# Editing a nanobody against an archaeal methylase

The target is 2-polyprenyl-6-hydroxyphenol methylase from Archaea, possibly a single domain of it.

Target sequence: MAEKIIDYKKPYYKGFFGQHPTEKLIIENVRQGPVLDVGCGLGRLLFVLKDKFEVEGFDPSKYAIRIAKKKGINVKVSTIKTFNPRRKYKTILMTGVIAHIYNLKKDFKKVISWLDDDGEIILTIPNASSPFIKRHETHIYFPKFFEFRKFIKENNLKIKKCVGAGRLKYLPYLAQHTFYILKKKKD

Starting nanobody, numbered sequentially rather than by an antibody scheme: QVQLQESGGGLVQAGGSLRLSCAASGSTNILIFMGWYRQAPGKEREQVAGILSDGTIIYADSVKGRFTISRDNDTVYLQMNSLKPEDTAVYYCAALYQYPNNPGGNDLYWGQGTQVTVSS

Here is the predicted structure of the unmutated complex.
Amino acid sequence: MAEKIIDYKKPYYKGFFGQHPTEKLIIENVRQGPVLDVGCGLGRLLFVLKDKFEVEGFDPSKYAIRIAKKKGINVKVSTIKTFNPRRKYKTILMTGVIAHIYNLKKDFKKVISWLDDDGEIILTIPNASSPFIKRHETHIYFPKFFEFRKFIKENNLKIKKCVGAGRLKYLPYLAQHTFYILKKKKD
Amino acid sequence: QVQLQESGGGLVQAGGSLRLSCAASGSTNILIFMGWYRQAPGKEREQVAGILSDGTIIYADSVKGRFTISRDNDTVYLQMNSLKPEDTAVYYCAALYQYPNNPGGNDLYWGQGTQVTVSS
């Protein structure tokens, strides 16, 4: 299994159906389409974004995709390993996904290969440097703040924006979740 | 209640140095972070440097090797060397307190800001 399958029926994930604090932050920072949502879940972000942009998404959860399809969203059941697009994307969303990927090194490179040269990756990740965060059982990859920034550098990406998601916007080092906008480095 | 007393800003020529200080007072909560931020006109506020109660130090890439943060009790200092015109901004001190009886509870406080202007 390339990615941990989230059971969206469990009580822990009930908050995923309501307004999430980072949702506004993500939507406000999407500037260009086409938009790909990697691990789109129930399709909440794509449902809002489809009014302005061409959108697409995938998630390994058959349950989540069935619900998202009922909302008229262009989504499919897939994993990073099995998704094989014929196009590049101007915006790729990986919000709340990276911590659940078993082979992040390989899979993240695959996601980057789908990014247009001028495109952006917008992602969120739980932050092991925060004294305020509780590690969830689904967190396979749970890096400290500077460990993740090193991972970004190793993948030849530059950080366009880094803020805390939520209350600690201006102190991402201690924020429970960090928000990033990443771009490819120019040679 | 919480007060952040900033000092040390001013006008300096490129290549020069300035030292900022910020003293925090007025809280019985746990002081876990102090740091410096800056905001230039038309730009978003950005972190410059920070120091945690465990001694961890954070610098923005743009200031590494030129700026040094240090802390003495509830006072934080920013030594700014090799200043460039792009360092021109209002610099803000920040302090983060954690509630002793609520580990998820915290308050982030800001100073009034001190202007740093670097002329070419």
């Amino acid at each position: 299994m390339a990615e941990k399958i989230i059971d969206y029926k469990k009580p822990y994930y009930k908050g995923f159906f309501g307004q999430h604090p980072t949702e506004k932050l993500i939507i406000e920072n999407v500037r260009q389409g086409p938009v790909l949502d990697v691990g789109c879940g129930l399709g909440r972000l794509l449902f809002v974004l489809k009014d302005k942009f061409e959108v697409e998404g995938f998630d390994p959860s058959k349950y989540a995709i069935r619900i998202a399809k009922k909302k008229g969203i262009n989504v499919k059941v897939s994993t990073i390993k099995t998704f094989n697009p014929r196009r590049k994307y101007k915006t790729i969303l990986m919000t709340g996904v990276i911590a659940h990927i078993y082979n992040l090194k390989k899979d993240f490179k695959k996601v980057i290969s789908w990014l247009d040269d001028d495109g952006e990756i917008i992602l969120t990740i739980p932050n092991a440097s925060s004294p305020f965060i509780k590690r969830h059982e689904t967190h396979i990859y749970f890096p400290k703040f500077f460990e993740f920034r090193k991972f970004i550098k190793e993948n030849n990406l530059k950080i366009k924006k880094c803020v805390g998601a939520g209350r600690l916007k201006y102190l991402p080092y201690l924020a429970q979740h960090t928000f990033y906008i990443l771009k490819k480095k120019k040679d | 209640q919480v007060q952040l007393q900033e000092s040390g800003g001013g006008l300096v020529q490129a290549g020069g140095s300035l030292r900022l200080s910020c003293a925090a007072s007025g809280s019985t909560n746990i002081l876990i972070f102090m740091g410096w931020y800056r905001q230039a006109p038309g730009k978003e506020r950005e972190q410059v440097a920070g120091i945690l109660s465990d001694g961890t130090i954070i610098y923005a890439d743009s200031v590494k090797g030129r700026f040094t943060i240090s802390r003495d009790n509830d006072t934080v200092y920013l030594q700014m060397n090799s200043l460039k015109p792009e360092d021109t901004a209002v610099y803000y001190c920040a302090a983060l307190y954690q509630y002793p009886n609520n580990p998820g509870g915290n308050d982030l406080y800001w100073g009034q800001g001190t202007q740093v202007t670097v002329s070419s």

All structures and effects on binding described here are computed, not measured.

## Step 1: G104Y

Gly104, in the binder's CDR3 loop, only grazes the target's Phe132. The G104Y variant's affinity is estimated to be higher than that of the starting design. Tyr104 lies against Phe132 and Lys134 of the target, probably covering surface that glycine cannot reach. This variant becomes the incumbent, the design on which further edits are made.

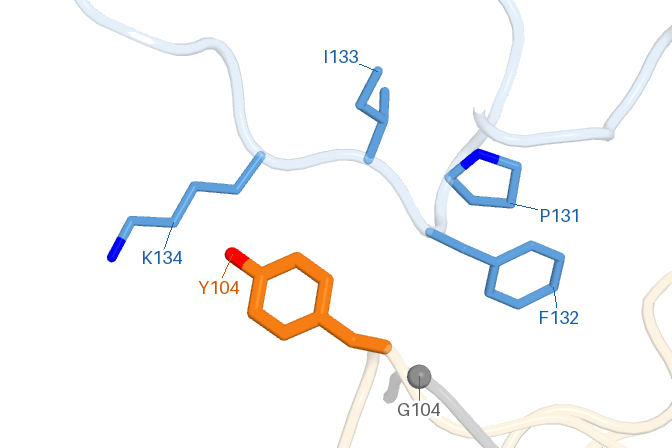
G104Y beside target Pro131, Phe132, Ile133 and Lys134, with the old side chain gray, the new one orange and target residues blue. Here and below, any dashes link polar atoms that lie close in one sampled model; the text follows the consensus of the predictions, so the two can differ.

## Step 2: L96E

Leu96 in CDR3 rests against the target's Phe132. After L96E, the predicted affinity is far lower, and the incumbent stays. The variant cannot be placed reliably on the target. A likely cause is the cost of burying a charged carboxylate among hydrophobic side chains.

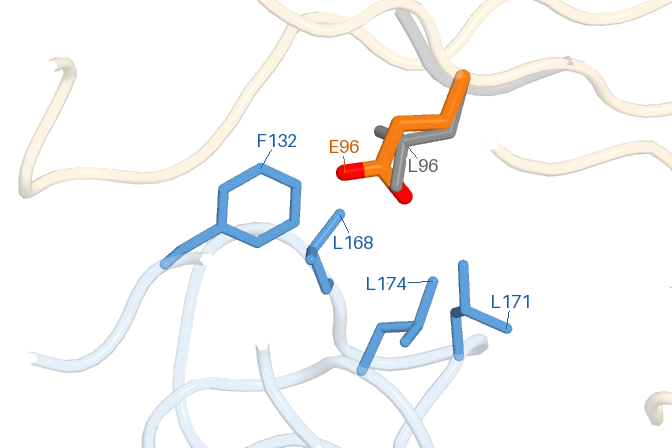
L96E laid onto the earlier design's pose, near target Phe132, Leu168, Leu171 and Leu174.

## Step 3: N106L

Asn106 in CDR3 contacts the target's Phe132, and its backbone hydrogen-bonds to target Arg167. With N106L in place, the target is predicted to be engaged worse than by the incumbent, so the edit is dropped. No dependable arrangement of the complex emerges, leaving no contacts to explain the loss.

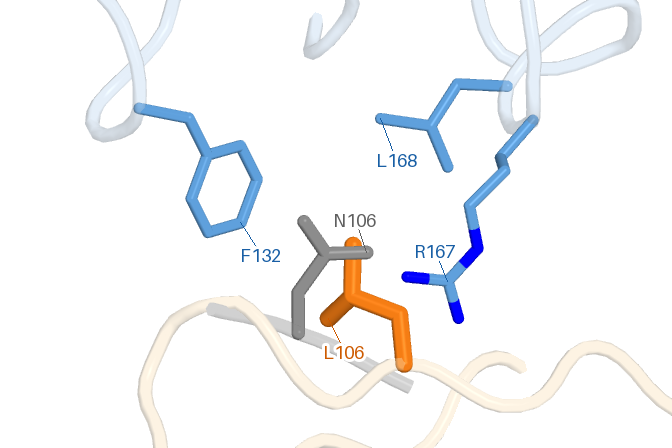
N106L near target Phe132, Arg167 and Leu168.

## Step 4: F33W and Q98R

Phe33 in CDR1 sits against the target's Leu171 and Leu174, while Gln98 in CDR3 meets its Phe132. If the binder acquires F33W and Q98R, the complex is expected to be about as stable as before. Trp33 and Arg98 keep the same partners. Both seem tolerated, although opposing effects could cancel. Neither is carried forward.

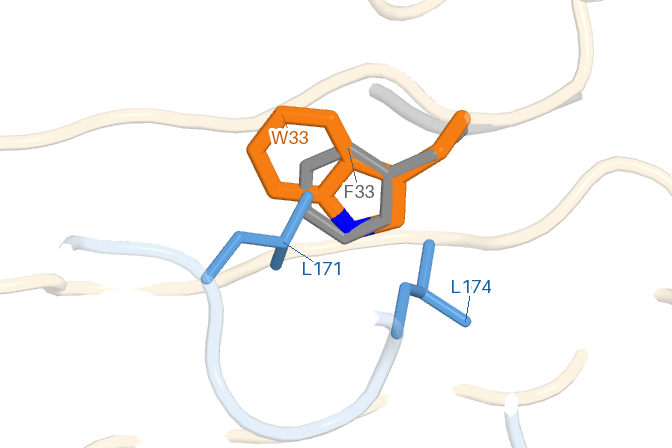
F33W beside target Leu171 and Leu174.

## Step 5: F33L and L108V

The binder's Phe33 touches target Leu171 and Leu174, and Leu108 in CDR3 touches target Leu168. The affinity of the variant with F33L and L108V is estimated to be far below that of the incumbent, which stands. Its position on the target is uncertain. Both edits shrink hydrophobic side chains and may leave gaps against the target's leucines, but this step cannot separate their effects.

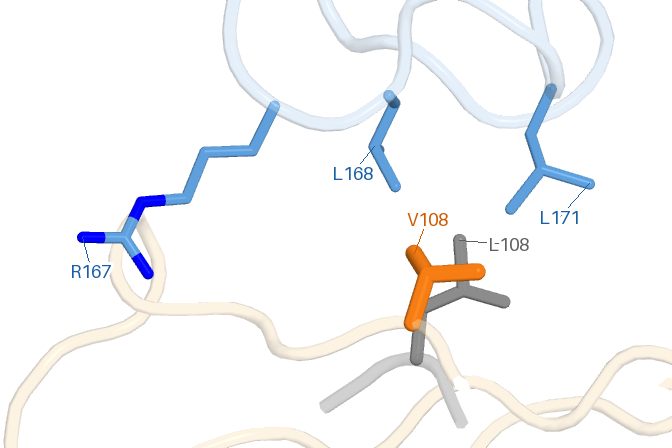
L108V near target Arg167, Leu168 and Leu171.

## Step 6: N106V

The binder's Asn106 lies against target Phe132, with its backbone bonded to Arg167. After N106V, the computed affinity is lower, and the edit is set aside. Val106 preserves both interactions, but the binder's Ile32, Leu96 and Gln98 all lose contact with Phe132. Valine branches close to the backbone and may reshape the loop at its neighbours' expense.

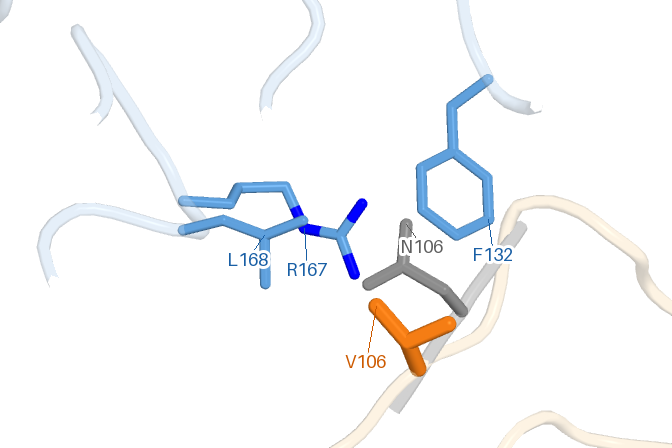
N106V beside target Phe132, Arg167 and Leu168.

## Step 7: I58Y

Ile58 in CDR2 contacts the target's Phe146 and, in a helix, its Tyr173. With I58Y in place, modelled binding is weaker than the incumbent's, so isoleucine stays. Tyr58 makes no lasting contact with the target, suggesting that the long, flat ring fits poorly where a compact side chain sat.

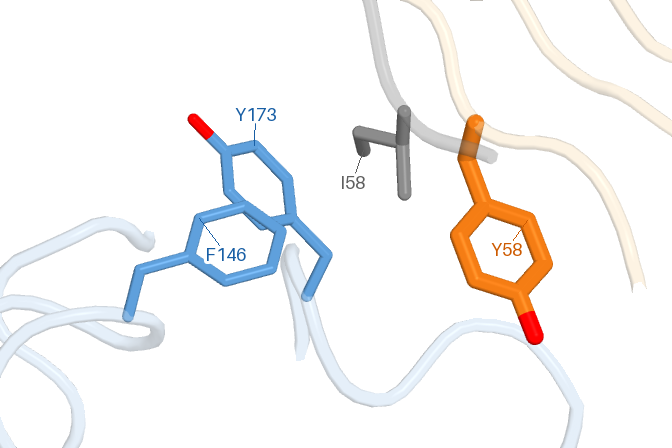
I58Y near target Phe146 and Tyr173.

## Step 8: L96W

The binder's Leu96 leans on target Phe132. Assuming the binder acquires L96W, the complex is predicted to be much less stable, and the incumbent is unchanged. The variant has no trustworthy pose. Tryptophan may simply be too large, which, together with the glutamate result, suggests that both size and nonpolar character matter here.

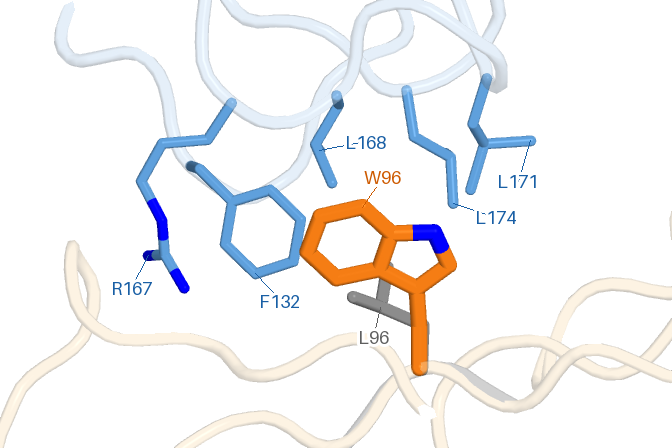
L96W laid onto the earlier design's pose, among target Phe132, Arg167, Leu168, Leu171 and Leu174.

## Step 9: N106P

The binder's Asn106 touches target Phe132 and bonds through its backbone to Arg167. The N106P variant's affinity is estimated to be higher than the incumbent's.

Pro106 keeps the Phe132 contact but gives up the hydrogen bond. The binder's Asp107 now meets target Arg167 and hydrogen-bonds to the backbone of Leu168, while binder Leu108 reaches target Tyr170. In exchange, the binder's Gln98 and Tyr104 leave Phe132, and Tyr104 also leaves Lys134. Proline restricts the backbone and may hold CDR3 in a shape that suits this target loop. The new incumbent carries G104Y and N106P.

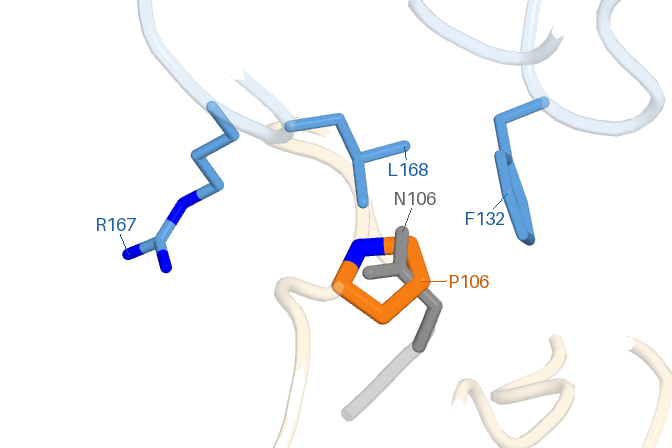
N106P beside target Phe132, Arg167 and Leu168.

## Step 10: T56V and P106M

Thr56 in CDR2 only brushes the target's Tyr173, and binder Pro106 rests on target Phe132. After T56V and P106M, the predicted affinity is far lower, and both are discarded.

Val56 settles against Tyr173, while Met106 contacts target Phe132, Arg167 and Leu168 and bonds through its backbone to Arg167. However, the binder shifts, and its Asp107 and Leu108 lose the contacts they gained with proline. An altered loop shape may outweigh the local gains, though neither edit is tested alone.

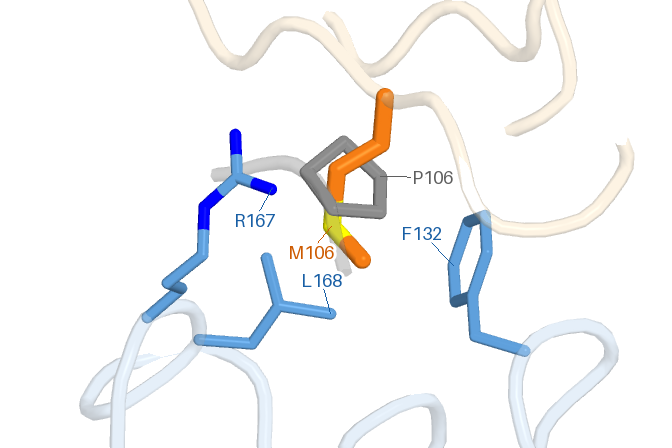
P106M beside target Phe132, Arg167 and Leu168.

## Step 11: G105L

Gly105 in CDR3 makes a backbone hydrogen bond to the target's Arg167. With G105L in place, the target is predicted to be engaged about as well as by the incumbent, which is retained. Leu105 keeps the bond and adds contacts with target Phe132, Arg167 and Gln176. There appears to be room for a side chain, but filling it with leucine brings no clear benefit.

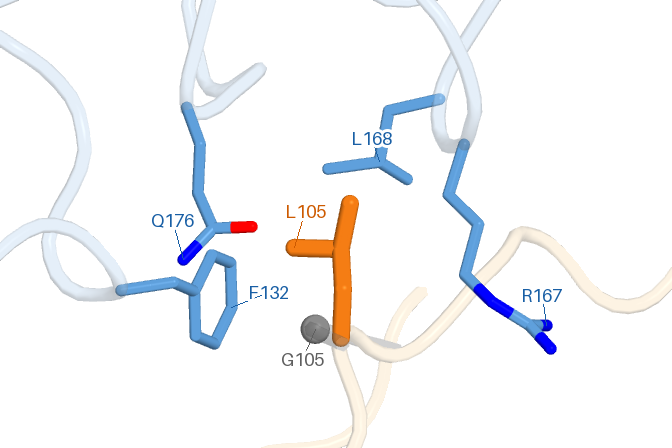
G105L among target Phe132, Arg167, Leu168 and Gln176.

## Step 12: G105Q and L108V

The backbone of binder Gly105 bonds to target Arg167, and binder Leu108 spans target Leu168, Tyr170 and Leu171. If the binder acquires G105Q and L108V, the complex is expected to be far less stable, so neither is kept.

Gln105 merely skims Arg167, and Val108 scarcely reaches Leu168. On the binder, Tyr104 regains Phe132 and Pro106 picks up Leu168, but Asp107 loses its hold on Arg167 and Leu168. Both variants containing L108V fare badly, which casts suspicion on the shorter side chain without isolating it.

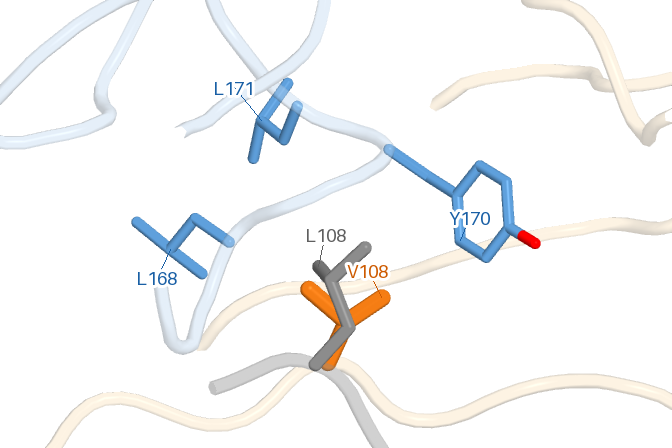
L108V near target Leu168, Tyr170 and Leu171.

## Step 13: P106A

The binder's Pro106 sits against target Phe132. The P106A variant's affinity is estimated to be far lower than the incumbent's, and proline remains. No reliable pose is found. Alanine is also small and nonpolar but lacks the ring, supporting the idea that proline contributes by constraining the backbone.

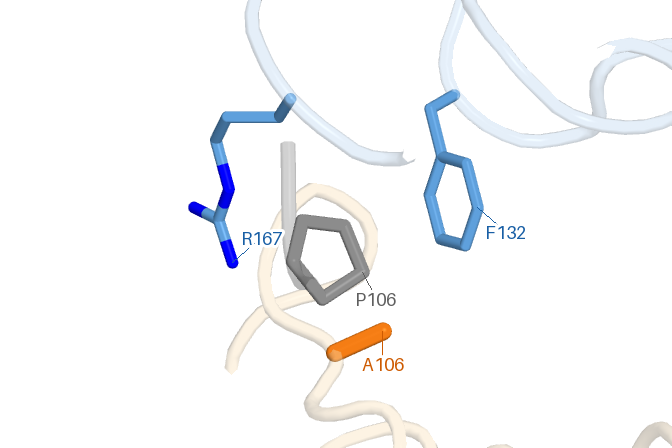
P106A near target Phe132 and Arg167.

## Step 14: P106Q and D107Y

In CDR3, Pro106 touches target Phe132, while Asp107 lies along target Arg167 and hydrogen-bonds to the backbone of Leu168. After P106Q and D107Y, the computed affinity is much lower, and the incumbent holds.

Gln106 still meets Phe132, but Tyr107 finds no consistent partner. Binder Leu96 also loses Phe132 and Leu168, and binder Leu108 loses target Tyr170. Removing the ring, the carboxylate or both may unseat the loop.

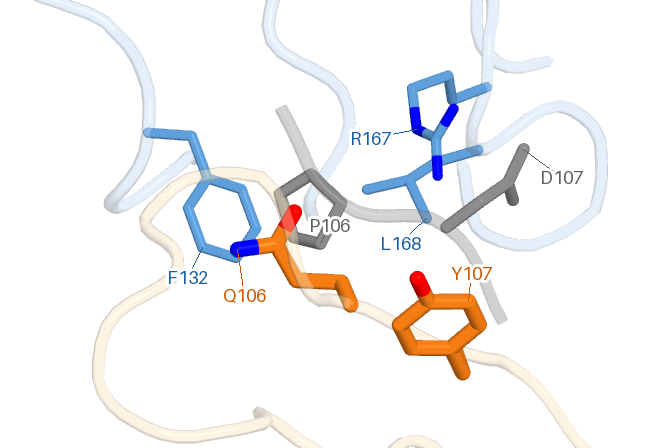
P106Q and D107Y near target Phe132, Arg167 and Leu168.

## Step 15: F33L

In the incumbent, Phe33 contacts the target's Leu171. With F33L in place, predicted binding is far weaker, and the edit is rejected. The variant cannot be positioned with confidence. Since tryptophan appears tolerated in step 4, a broad aromatic face probably matters here. F33L could also account for the loss in step 5, although the background differs.

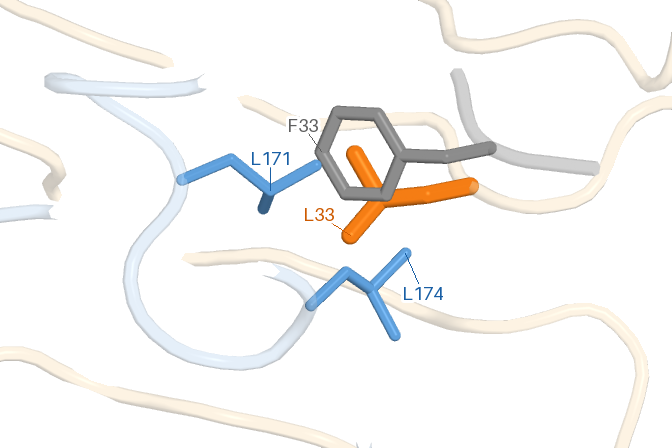
F33L near target Leu171 and Leu174.

## Step 16: Q98R and G105E

The binder's Gln98 makes only glancing contact with target Phe132, and its Gly105 bonds through the backbone to target Arg167. Assuming the binder acquires Q98R and G105E, the complex is predicted to be more stable, and both edits join the incumbent.

Arg98 hydrogen-bonds to the backbone of target Pro131. Glu105 keeps the existing bond, adds hydrogen bonds to the backbone of target Arg167 and Gln176, and nestles against those residues and Leu168. Binder Asp107 trades its bond to Leu168 for a salt bridge with Arg167. Loops often leave backbone groups free for polar partners, which may explain the gain, but neither edit can be credited alone.

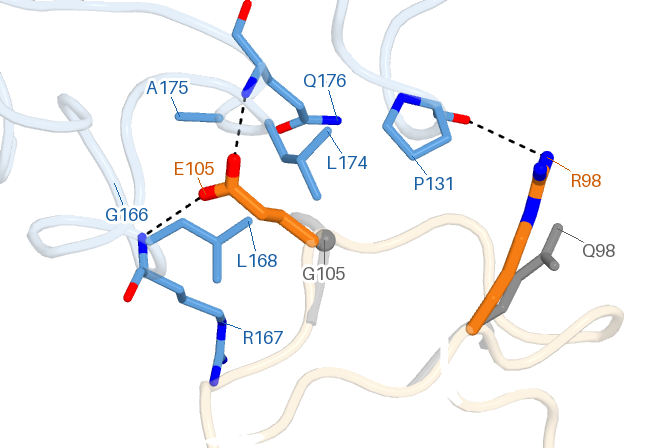
G105E and Q98R among target Pro131, Gly166, Arg167, Leu168, Leu174, Ala175 and Gln176.

## The resulting design

The best design overall carries Q98R, G104Y, G105E and N106P. It is predicted to bind far better than the starting nanobody, with moderate confidence in the modelled interface.

Final sequence: QVQLQESGGGLVQAGGSLRLSCAASGSTNILIFMGWYRQAPGKEREQVAGILSDGTIIYADSVKGRFTISRDNDTVYLQMNSLKPEDTAVYYCAALYRYPNNPYEPDLYWGQGTQVTVSS

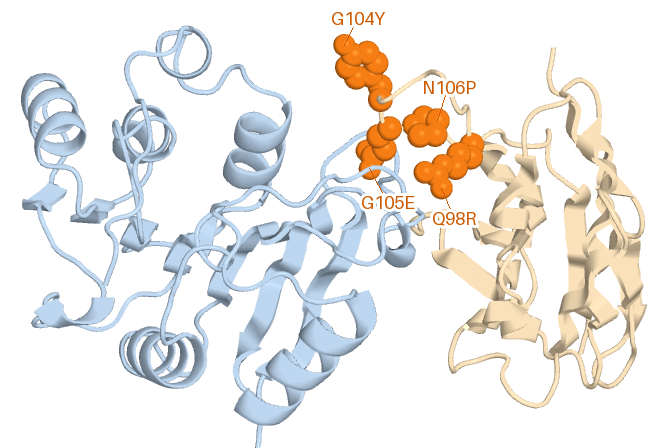
The whole final complex, with the target pale blue, the binder pale orange and side chains that differ from the start as orange spheres.

## What this target wants from a binder

The predictions favor well-fitted hydrophobic side chains against the target's Phe132, Leu168 and Leu171. On the binder, that means an aromatic residue at 33, leucine at 96 and probably leucine at 108. Framework residues Tyr37, Arg45 and Trp110 gather around target Tyr170, and binder Leu52 meets the helix at Tyr173 and Leu174, though no edit tests these positions.

In CDR3, the predictions favor proline at 106, apparently for loop shape, with polar partners nearby: Glu105 and Asp107 around target Arg167, and Arg98 at the backbone of target Pro131. Support for these charged residues comes only from paired edits. Binder Tyr104 helps when introduced, but has no steady contact in the final complex.

The predictions disfavor glutamate or tryptophan at binder position 96, leucine at 33, tyrosine at 58 and every alternative to proline tried at 106. Extra contacts at an edited residue do not ensure better predicted binding, especially when its neighbours lose theirs.